Designing a nanobody against a Catellatospora anti-sigma factor antagonist

How does a protein grip a surface that mixes oily side chains with charged ones? This site on the anti-sigma factor antagonist from Catellatospora offers both, spread over helices and loops, so a binder must cover nonpolar groups without stranding charges away from water. All structures and effects here are computed, not measured, with each design judged at its predicted interface.

Target sequence: MSGTPAFEVRCRPGPDGVDVAVRGEIDLAVCDLLVAELRDAVKLGDPVVVDLAEVTFIDSTGVRALFEGYRAAEQIGHRLRVKNAHDWVARVLSITGVLDVLGAPEEADEAPGIRGGLAEPPGGAEPPRR

Starting nanobody (VHH): EVQLVESGGGLVQAGGSLGLSCSASGLTFSAVQMGWYRQAPGKQREFVARINIFDYTDYADTVKGRFTISRDNAKNTVYLQMNSLKPEDTAVYYCSSLYGYDSDYWGQGTLVTVSS

Backbone model:
């Protein structure tokens, strides 16, 4: 086998859940394939963790595809979250508010989770001004 | 130019209700998370509520169960319904577009005064 495809999804079920590594650009051309892979992963285990470290681009159809995976997990009482979003991808997921849903950590070892007011922004980046 | 314009503020008695709205222009409203923050006299601005592009919501603990955020993408408007108001809810309320933890754009604010 030669070459690395522009878009790739690798699904790895294990005892602690399902790791789904995504590579390339997530857009209209691949959104149906991504949704299908996420639905399959959700059926294989809990939680499903989607690793976006090698994703370089995402548009509105890609955001919808990730969220459809989240909804599929929610419908059967499973969890789906993302990790390692960066640059453009992190920006898109943040401004849409989807990262707040997909990236939220589970609070399994503390009192039932109540998310209060937002923590201050990460260091190095200033909060919005006005 | 992005403009966020809040309305609906006023004086209300404790236990009462008040609805705020925020009209947005100059942005792709359906593509951004929207939120409400408030600032009481002498206090730092604090998060109240947010709603993402798929209508999932999150609330500050101090308002959970009493306040409801919603959006109408056809009208480019985000709303905050405030019920069971307390004097501690007295503040200037700001509409914002959000980038994760904080907002990128702010309105001018609308004053809500809750009398005991």
């Amino acid at each position: 086998m030669s070459g690395t495809p522009a878009f790739e999804v690798r699904c790895r079920p294990g005892p602690d859940g399902v790791d789904v590594a995504v590579r390339g650009e997530i857009d209209l051309a691949v959104c149906d394939l991504l949704v299908a892979e996420l639905r399959d992963a959700v059926k294989l285990g809990d939680p499903v963790v989607v690793d976006l470290a090698e994703v370089t681009f995402i548009d509105s159809t890609g955001v919808r595809a990730l969220f459809e995976g989240y909804r599929a997990a929610e419908q059967i009482g499973h969890r789906l979250r993302v990790k390692n979003a960066h640059d453009w991808v992190a920006r898109v997921l943040s401004i849409t508010g989807v990262l707040d849903v997909l990236g939220a950590p589970e609070e399994a070892d503390e009192a039932p989770g109540i998310r209060g007011g937002l923590a201050e922004p990460p260091g190095g980046a200033e909060p919005p001004r006005r | 130019e992005v403009q966020l314009v809040e309305s609906g503020g006023g004086l209300v008695q404790a236990g009462g209700s008040l609805g705020l709205s925020c009209s947005a222009s100059g942005l792709t409203f359906s593509a951004v998370q929207m939120g409400w923050y408030r600032q009481a006299p002498g206090k730092q601005r604090e998060f109240v509520a947010r709603i993402n592009i798929f209508d999932y919501t999150d609330y500050a603990d101090t308002v959970k169960g009493r306040f409801t955020i919603s959006r109408d993408n056809a009208k480019n408007t985000v709303y905050l319904q405030m019920n069971s108001l307390k004097p501690e809810d007295t503040a200037v309320y700001y509409c914002s577009s959000l980038y994760g933890y904080d907002s990128d754009y702010w309105g001018q604010g609308t004053l809500v005064t809750v009398s005991s």

Numbering runs sequentially along each chain, not by an antibody scheme. Every change is made to the binder, and each round is compared with the running best, initially the starting design.

1. What happens when I53Q, Y99W and D104E arrive together? In CDR2, Ile53 rests against target Thr96 and shares a backbone hydrogen bond with it; in CDR3, Tyr99 touches target Ile95 and Asp104 grazes target Pro128. The variant ranks far worse. It has no reliable binding position, and no single change can be blamed.

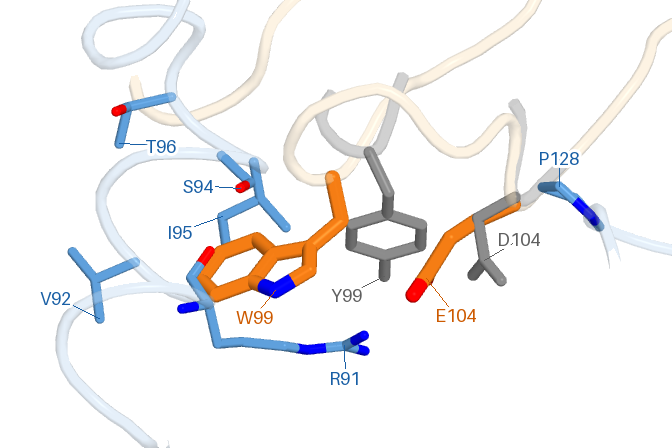
Y99W and D104E overlaid on the earlier pose near target Ile95 and Pro128, with old side chains gray, new ones orange and target residues blue. Throughout, dashed lines are the polar contacts of just the one model drawn; only those that persist from model to model count as bonds in the text.

2. How about A31P, N52Y and F54L? Ala31 in CDR1 brushes target Ile95 and Thr96. In CDR2, Asn52 hydrogen-bonds to the backbone of target Gly97, and Phe54 nestles among target Val63, Arg64, Phe67 and Val98. The predicted effect is strongly negative. The complex becomes uncertain, perhaps because Tyr52 crowds the target or Leu54 fits its hollow poorly.

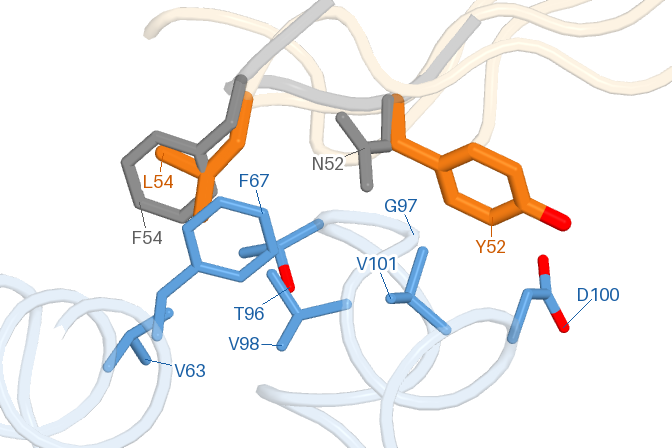
N52Y and F54L overlaid on the earlier pose near target Val63, Phe67 and Gly97.

3. What does Y101M do in CDR3, where Tyr101 leans on target Pro121? The ranking stays about level, so Tyr101 remains. The binder shifts, and the backbone of Met101 hydrogen-bonds to target Arg91, suggesting that the ring's contact is replaceable.

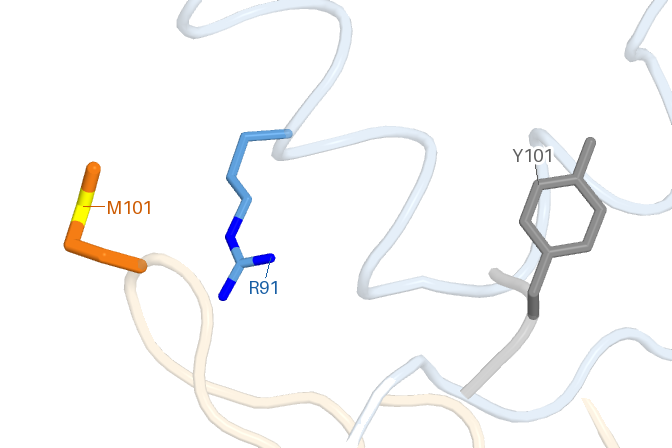
Y101M beside target Arg91, with the old binder placed on the new pose.

4. How does the hollow around Phe54, lined by target Val63, Arg64, Phe67 and Val98, respond to F54W? This change is predicted to diminish binding sharply. No dependable pose emerges. Both side chains are aromatic, so the likely trouble is the size and shape of tryptophan's double ring.

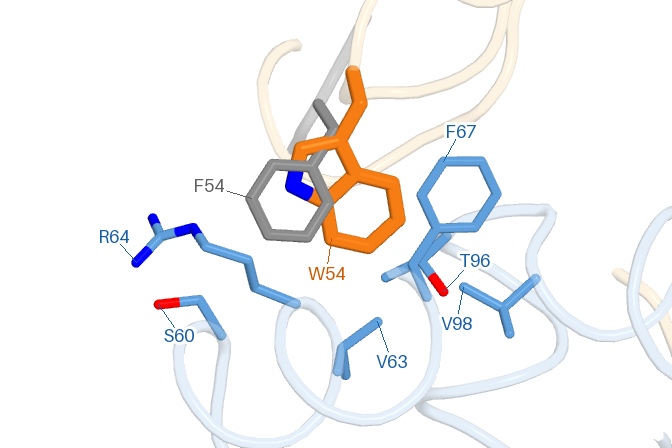
F54W among target Val63, Arg64, Phe67 and Val98.

5. What follows from D102M, at a CDR3 aspartate with no lasting hold on the target? The design ranks far worse. Its placement becomes unreliable, which the contacts do not explain; Asp102 may help shape its own loop.

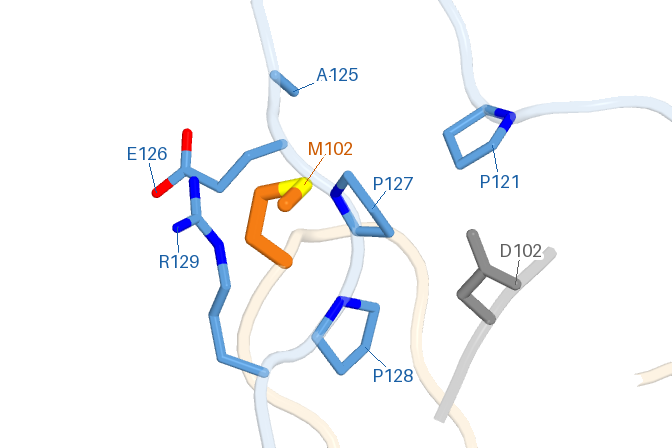
D102M overlaid on the earlier pose near target Pro121 and Pro128.

6. Where do A31S, Q33A and D104H lead? Ala31 skims target Ile95 and Thr96, and Asp104 skims target Pro128. Gln33 in CDR1 bonds backbone to backbone with target Ile95, touches target Gly97 and hydrogen-bonds to target Asp100. The modelled interaction gets stronger, and this becomes the running best. Ala33 keeps only the backbone bond, Ser31 retains the light contacts, His104 grazes target Arg129, and binder Tyr101 reaches target Ala90. The binder has shifted, possibly into a better seat, but the credit belongs to the three changes jointly.

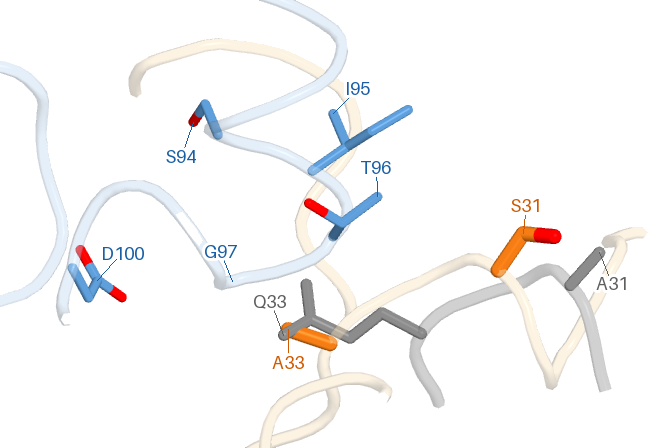
Q33A and A31S near target Ile95, Thr96, Gly97 and Asp100.

7. What comes of L98P, where CDR3's Leu98 lies against target Ile95? The predicted effect is positive, and proline is carried forward. Pro98 still meets Ile95; as the pose adjusts, the backbone of binder Tyr99 gains a hydrogen bond to target Arg91, while binder Tyr101 loses its packing against target Ala90 and Arg91. Proline restricts the backbone and may hold the loop in a useful shape.

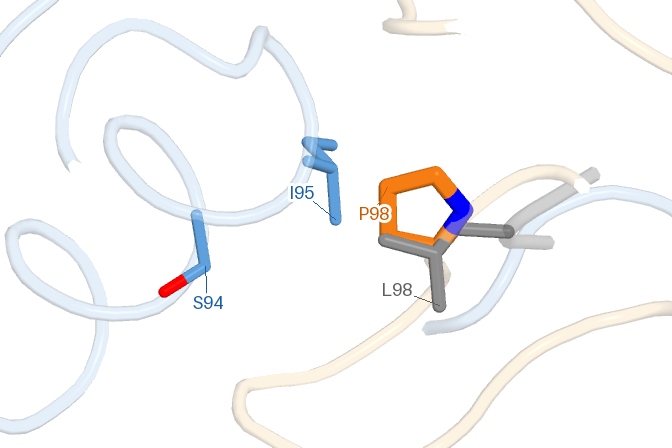
L98P beside target Ser94 and Ile95.

8. And G26S, at a CDR1 glycine that makes no regular contact with the target? It ranks worse and is dropped. Ser26 also stays clear, although the binder moves and its Tyr101 regains target Ala90. These contacts leave the loss unexplained; the loop may need glycine's backbone freedom.

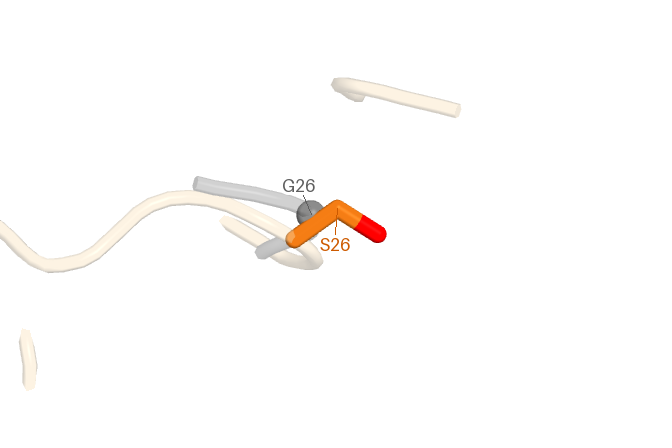
G26S, with the old binder placed on the new pose and no target residue near enough to draw.

9. What does I53F mean for the packing and backbone bond between Ile53 and target Thr96? The modelled interaction gets much weaker. The binder finds no trustworthy position, probably because a phenyl ring is too bulky where the two backbones approach so closely.

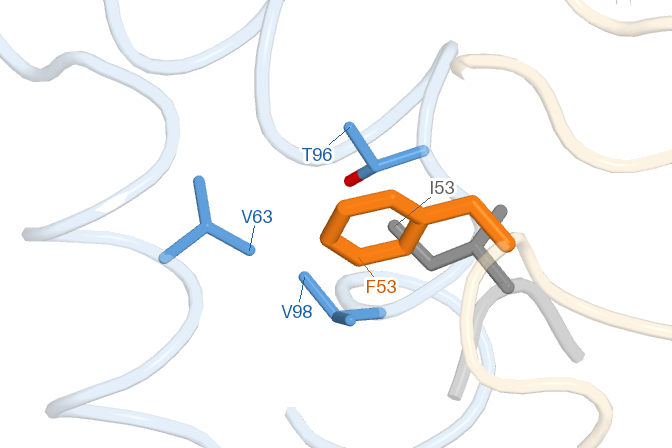
I53F near target Val63, Thr96 and Val98.

10. How does I53V fare at that same contact with target Thr96? The predicted effect is neutral, and Ile53 stays. Despite a shift in pose, Val53 preserves both the packing and the backbone bond. Valine and isoleucine both branch next to the backbone, and that compact shape seems to be what fits.

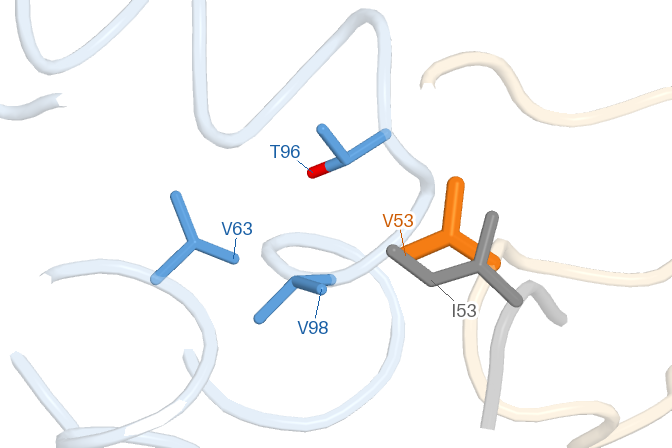
I53V near target Val63, Thr96 and Val98.

11. What about D58Q, at a CDR2 aspartate without a consistent target partner? The change is predicted to boost binding and joins the running best. Gln58 lies against target Asp100 and hydrogen-bonds to its backbone. The pose also moves, bringing framework Tyr37 onto target Ala111 and Pro112, and framework Arg45 onto Ala111. A longer, neutral amide plausibly reaches Asp100 without the repulsion between two acids.

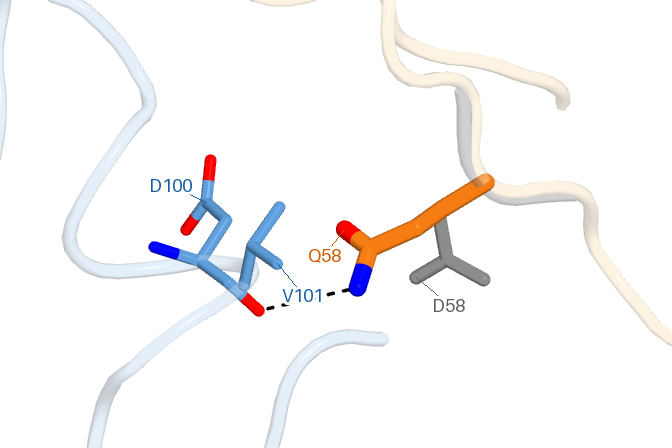
D58Q beside target Asp100 and Val101, with the old binder placed on the new pose.

12. How does Y101M play out now that Tyr101 only brushes target Ala90? It ranks about the same, so tyrosine stays. Met101 makes fuller contact with Ala90, a reminder that an added contact need not improve a design.

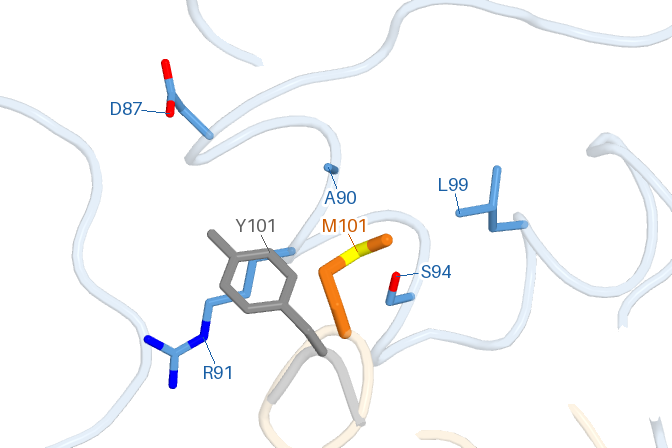
Y101M near target Ala90, Arg91 and Ser94.

13. What if Y101W replaces that same lightly engaged tyrosine? The predicted effect is negative. Trp101 merely grazes target Ser94, the binder shifts, and framework Phe47 loses target Asp109. Since tyrosine and methionine both fit, the broader ring may be nudging the binder out of place.

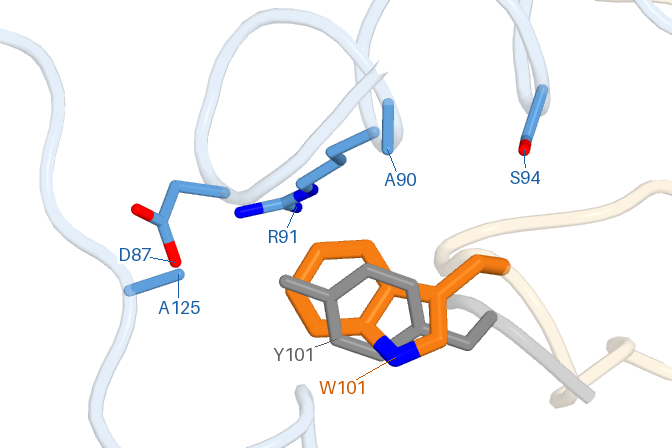
Y101W near target Ala90, Arg91 and Ser94.

14. What is the combined effect of R50G, F54Y and Y99P? Arg50 in CDR2 forms a salt bridge with target Asp100, Phe54 occupies its hollow, and the backbone of Tyr99 bonds to target Arg91. This set ranks far worse. No convincing complex forms. Losing the charge pair, burying a hydroxyl or constraining CDR3 could each contribute.

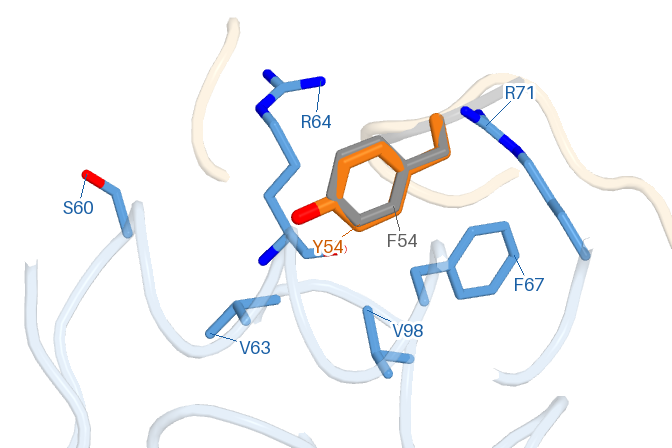
F54Y overlaid on the earlier pose among target Val63, Arg64, Phe67 and Val98.

15. And A33H with R50L and F54W? Ala33 holds the backbone of target Ile95, Arg50 pairs with target Asp100, and Phe54 sits by target Val63 and Phe67. The set is predicted to diminish binding greatly. The pose is unresolved, and because F54W does this alone, we learn little about the other two changes.

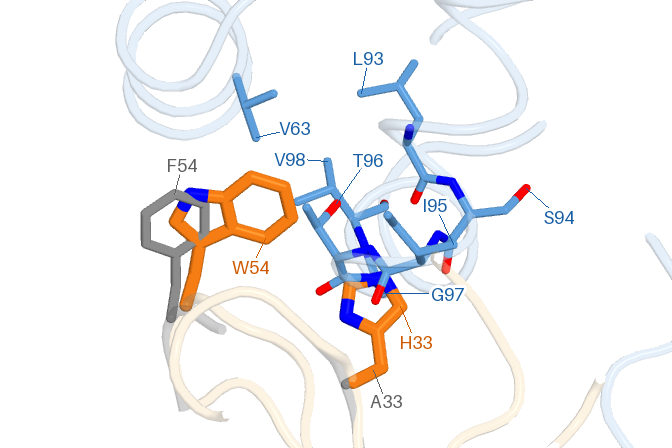
F54W and A33H overlaid on the earlier pose near target Val63, Ile95 and Val98.

16. What does Y105R bring to CDR3, where Tyr105 lightly touches target Ala119 and Pro121? The modelled interaction is essentially unchanged, and Tyr105 is retained. Arg105 finds no stable partner, and in the shifted pose binder Tyr37 and Arg45 release target Ala111 and Pro112. Those framework contacts therefore appear dispensable.

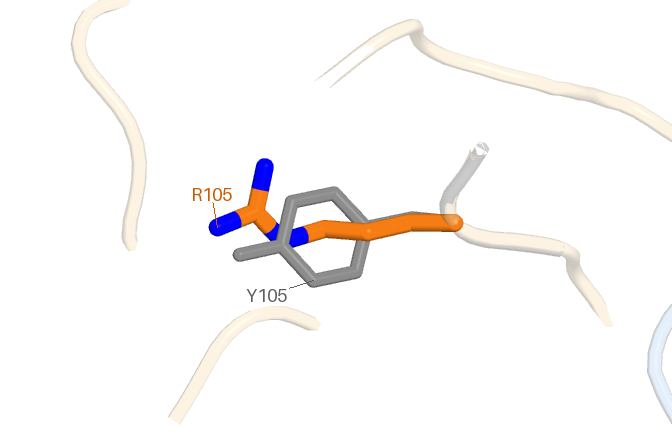
Y105R, with the old binder placed on the new pose and no target residue near enough to draw.

17. What happens with Y56Q? Tyr56 in CDR2 spreads across target Phe67, Tyr70, Glu74 and Val101, hydrogen-bonding to Glu74. The modelled interaction gets weaker. Gln56 keeps only Phe67, the pose moves, and the same framework contacts lapse. Glutamine apparently cannot replace a ring that covers nonpolar surface while presenting a hydroxyl to an acid.

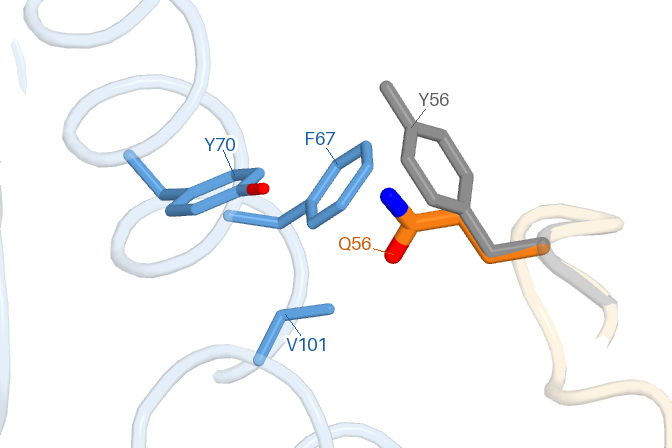
Y56Q near target Phe67, Tyr70 and Val101, with the old binder placed on the new pose.

18. How do Y56G, Q58D and Y105G work together? Tyr56 covers the patch around target Phe67, Gln58 bonds to the backbone of target Asp100, and Tyr105 grazes target Ala119 and Pro121. The predicted effect is strongly negative. Neither glycine keeps a regular contact, Asp58 hardly reaches Asp100, and the shifted binder again loses its Tyr37 and Arg45 contacts. Earlier single changes point toward positions 56 and 58, though their shares cannot be separated here.

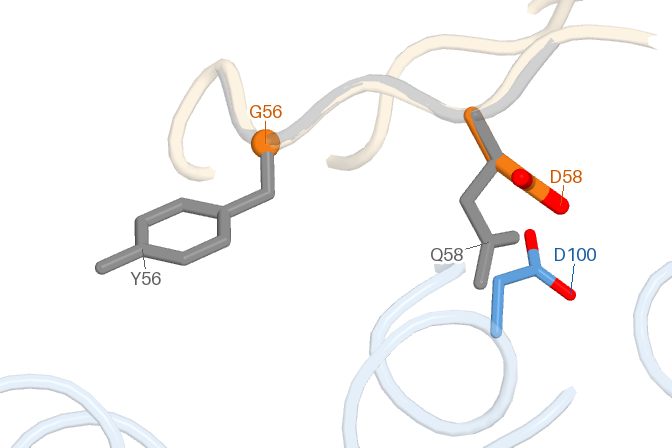
Y56G and Q58D near target Asp100, with the old binder placed on the new pose.

The best design overall comes from round 11 and carries A31S, Q33A, D58Q, L98P and D104H. It ranks far better than the start, with a confidently predicted interface.

Final nanobody: EVQLVESGGGLVQAGGSLGLSCSASGLTFSSVAMGWYRQAPGKQREFVARINIFDYTQYADTVKGRFTISRDNAKNTVYLQMNSLKPEDTAVYYCSSPYGYDSHYWGQGTLVTVSS

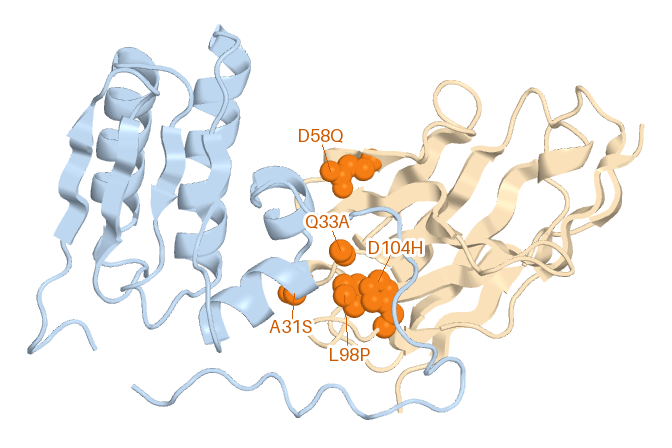
The final complex, with the target pale blue, the binder pale orange and side chains that differ from the start as orange spheres.

So what does this target want? The predictions favor an interface centred on CDR2: phenylalanine at 54 among target Val63, Arg64, Phe67 and Val98; tyrosine at 56, spanning target Phe67 to Glu74; and a compact, branched isoleucine or valine at 53 against target Thr96. Beside target Asp100 they favor neutral glutamine at 58. Binder Arg50 supplies the salt bridge there and Asn52 meets target Gly97, though neither is tested alone.

Along the rest of the site, the models favor proline at 98 against target Ile95, with backbone hydrogen bonds from binder Ala33 to Ile95 and from binder Tyr99 to target Arg91. Positions 101 and 105 allow some variety. The predictions argue against phenylalanine at 53, tryptophan at 54 or 101, an acid at 58 and loss of the ring at 56. They also favor leaving binder Gly26 and Asp102 in place, even though neither steadily touches the target.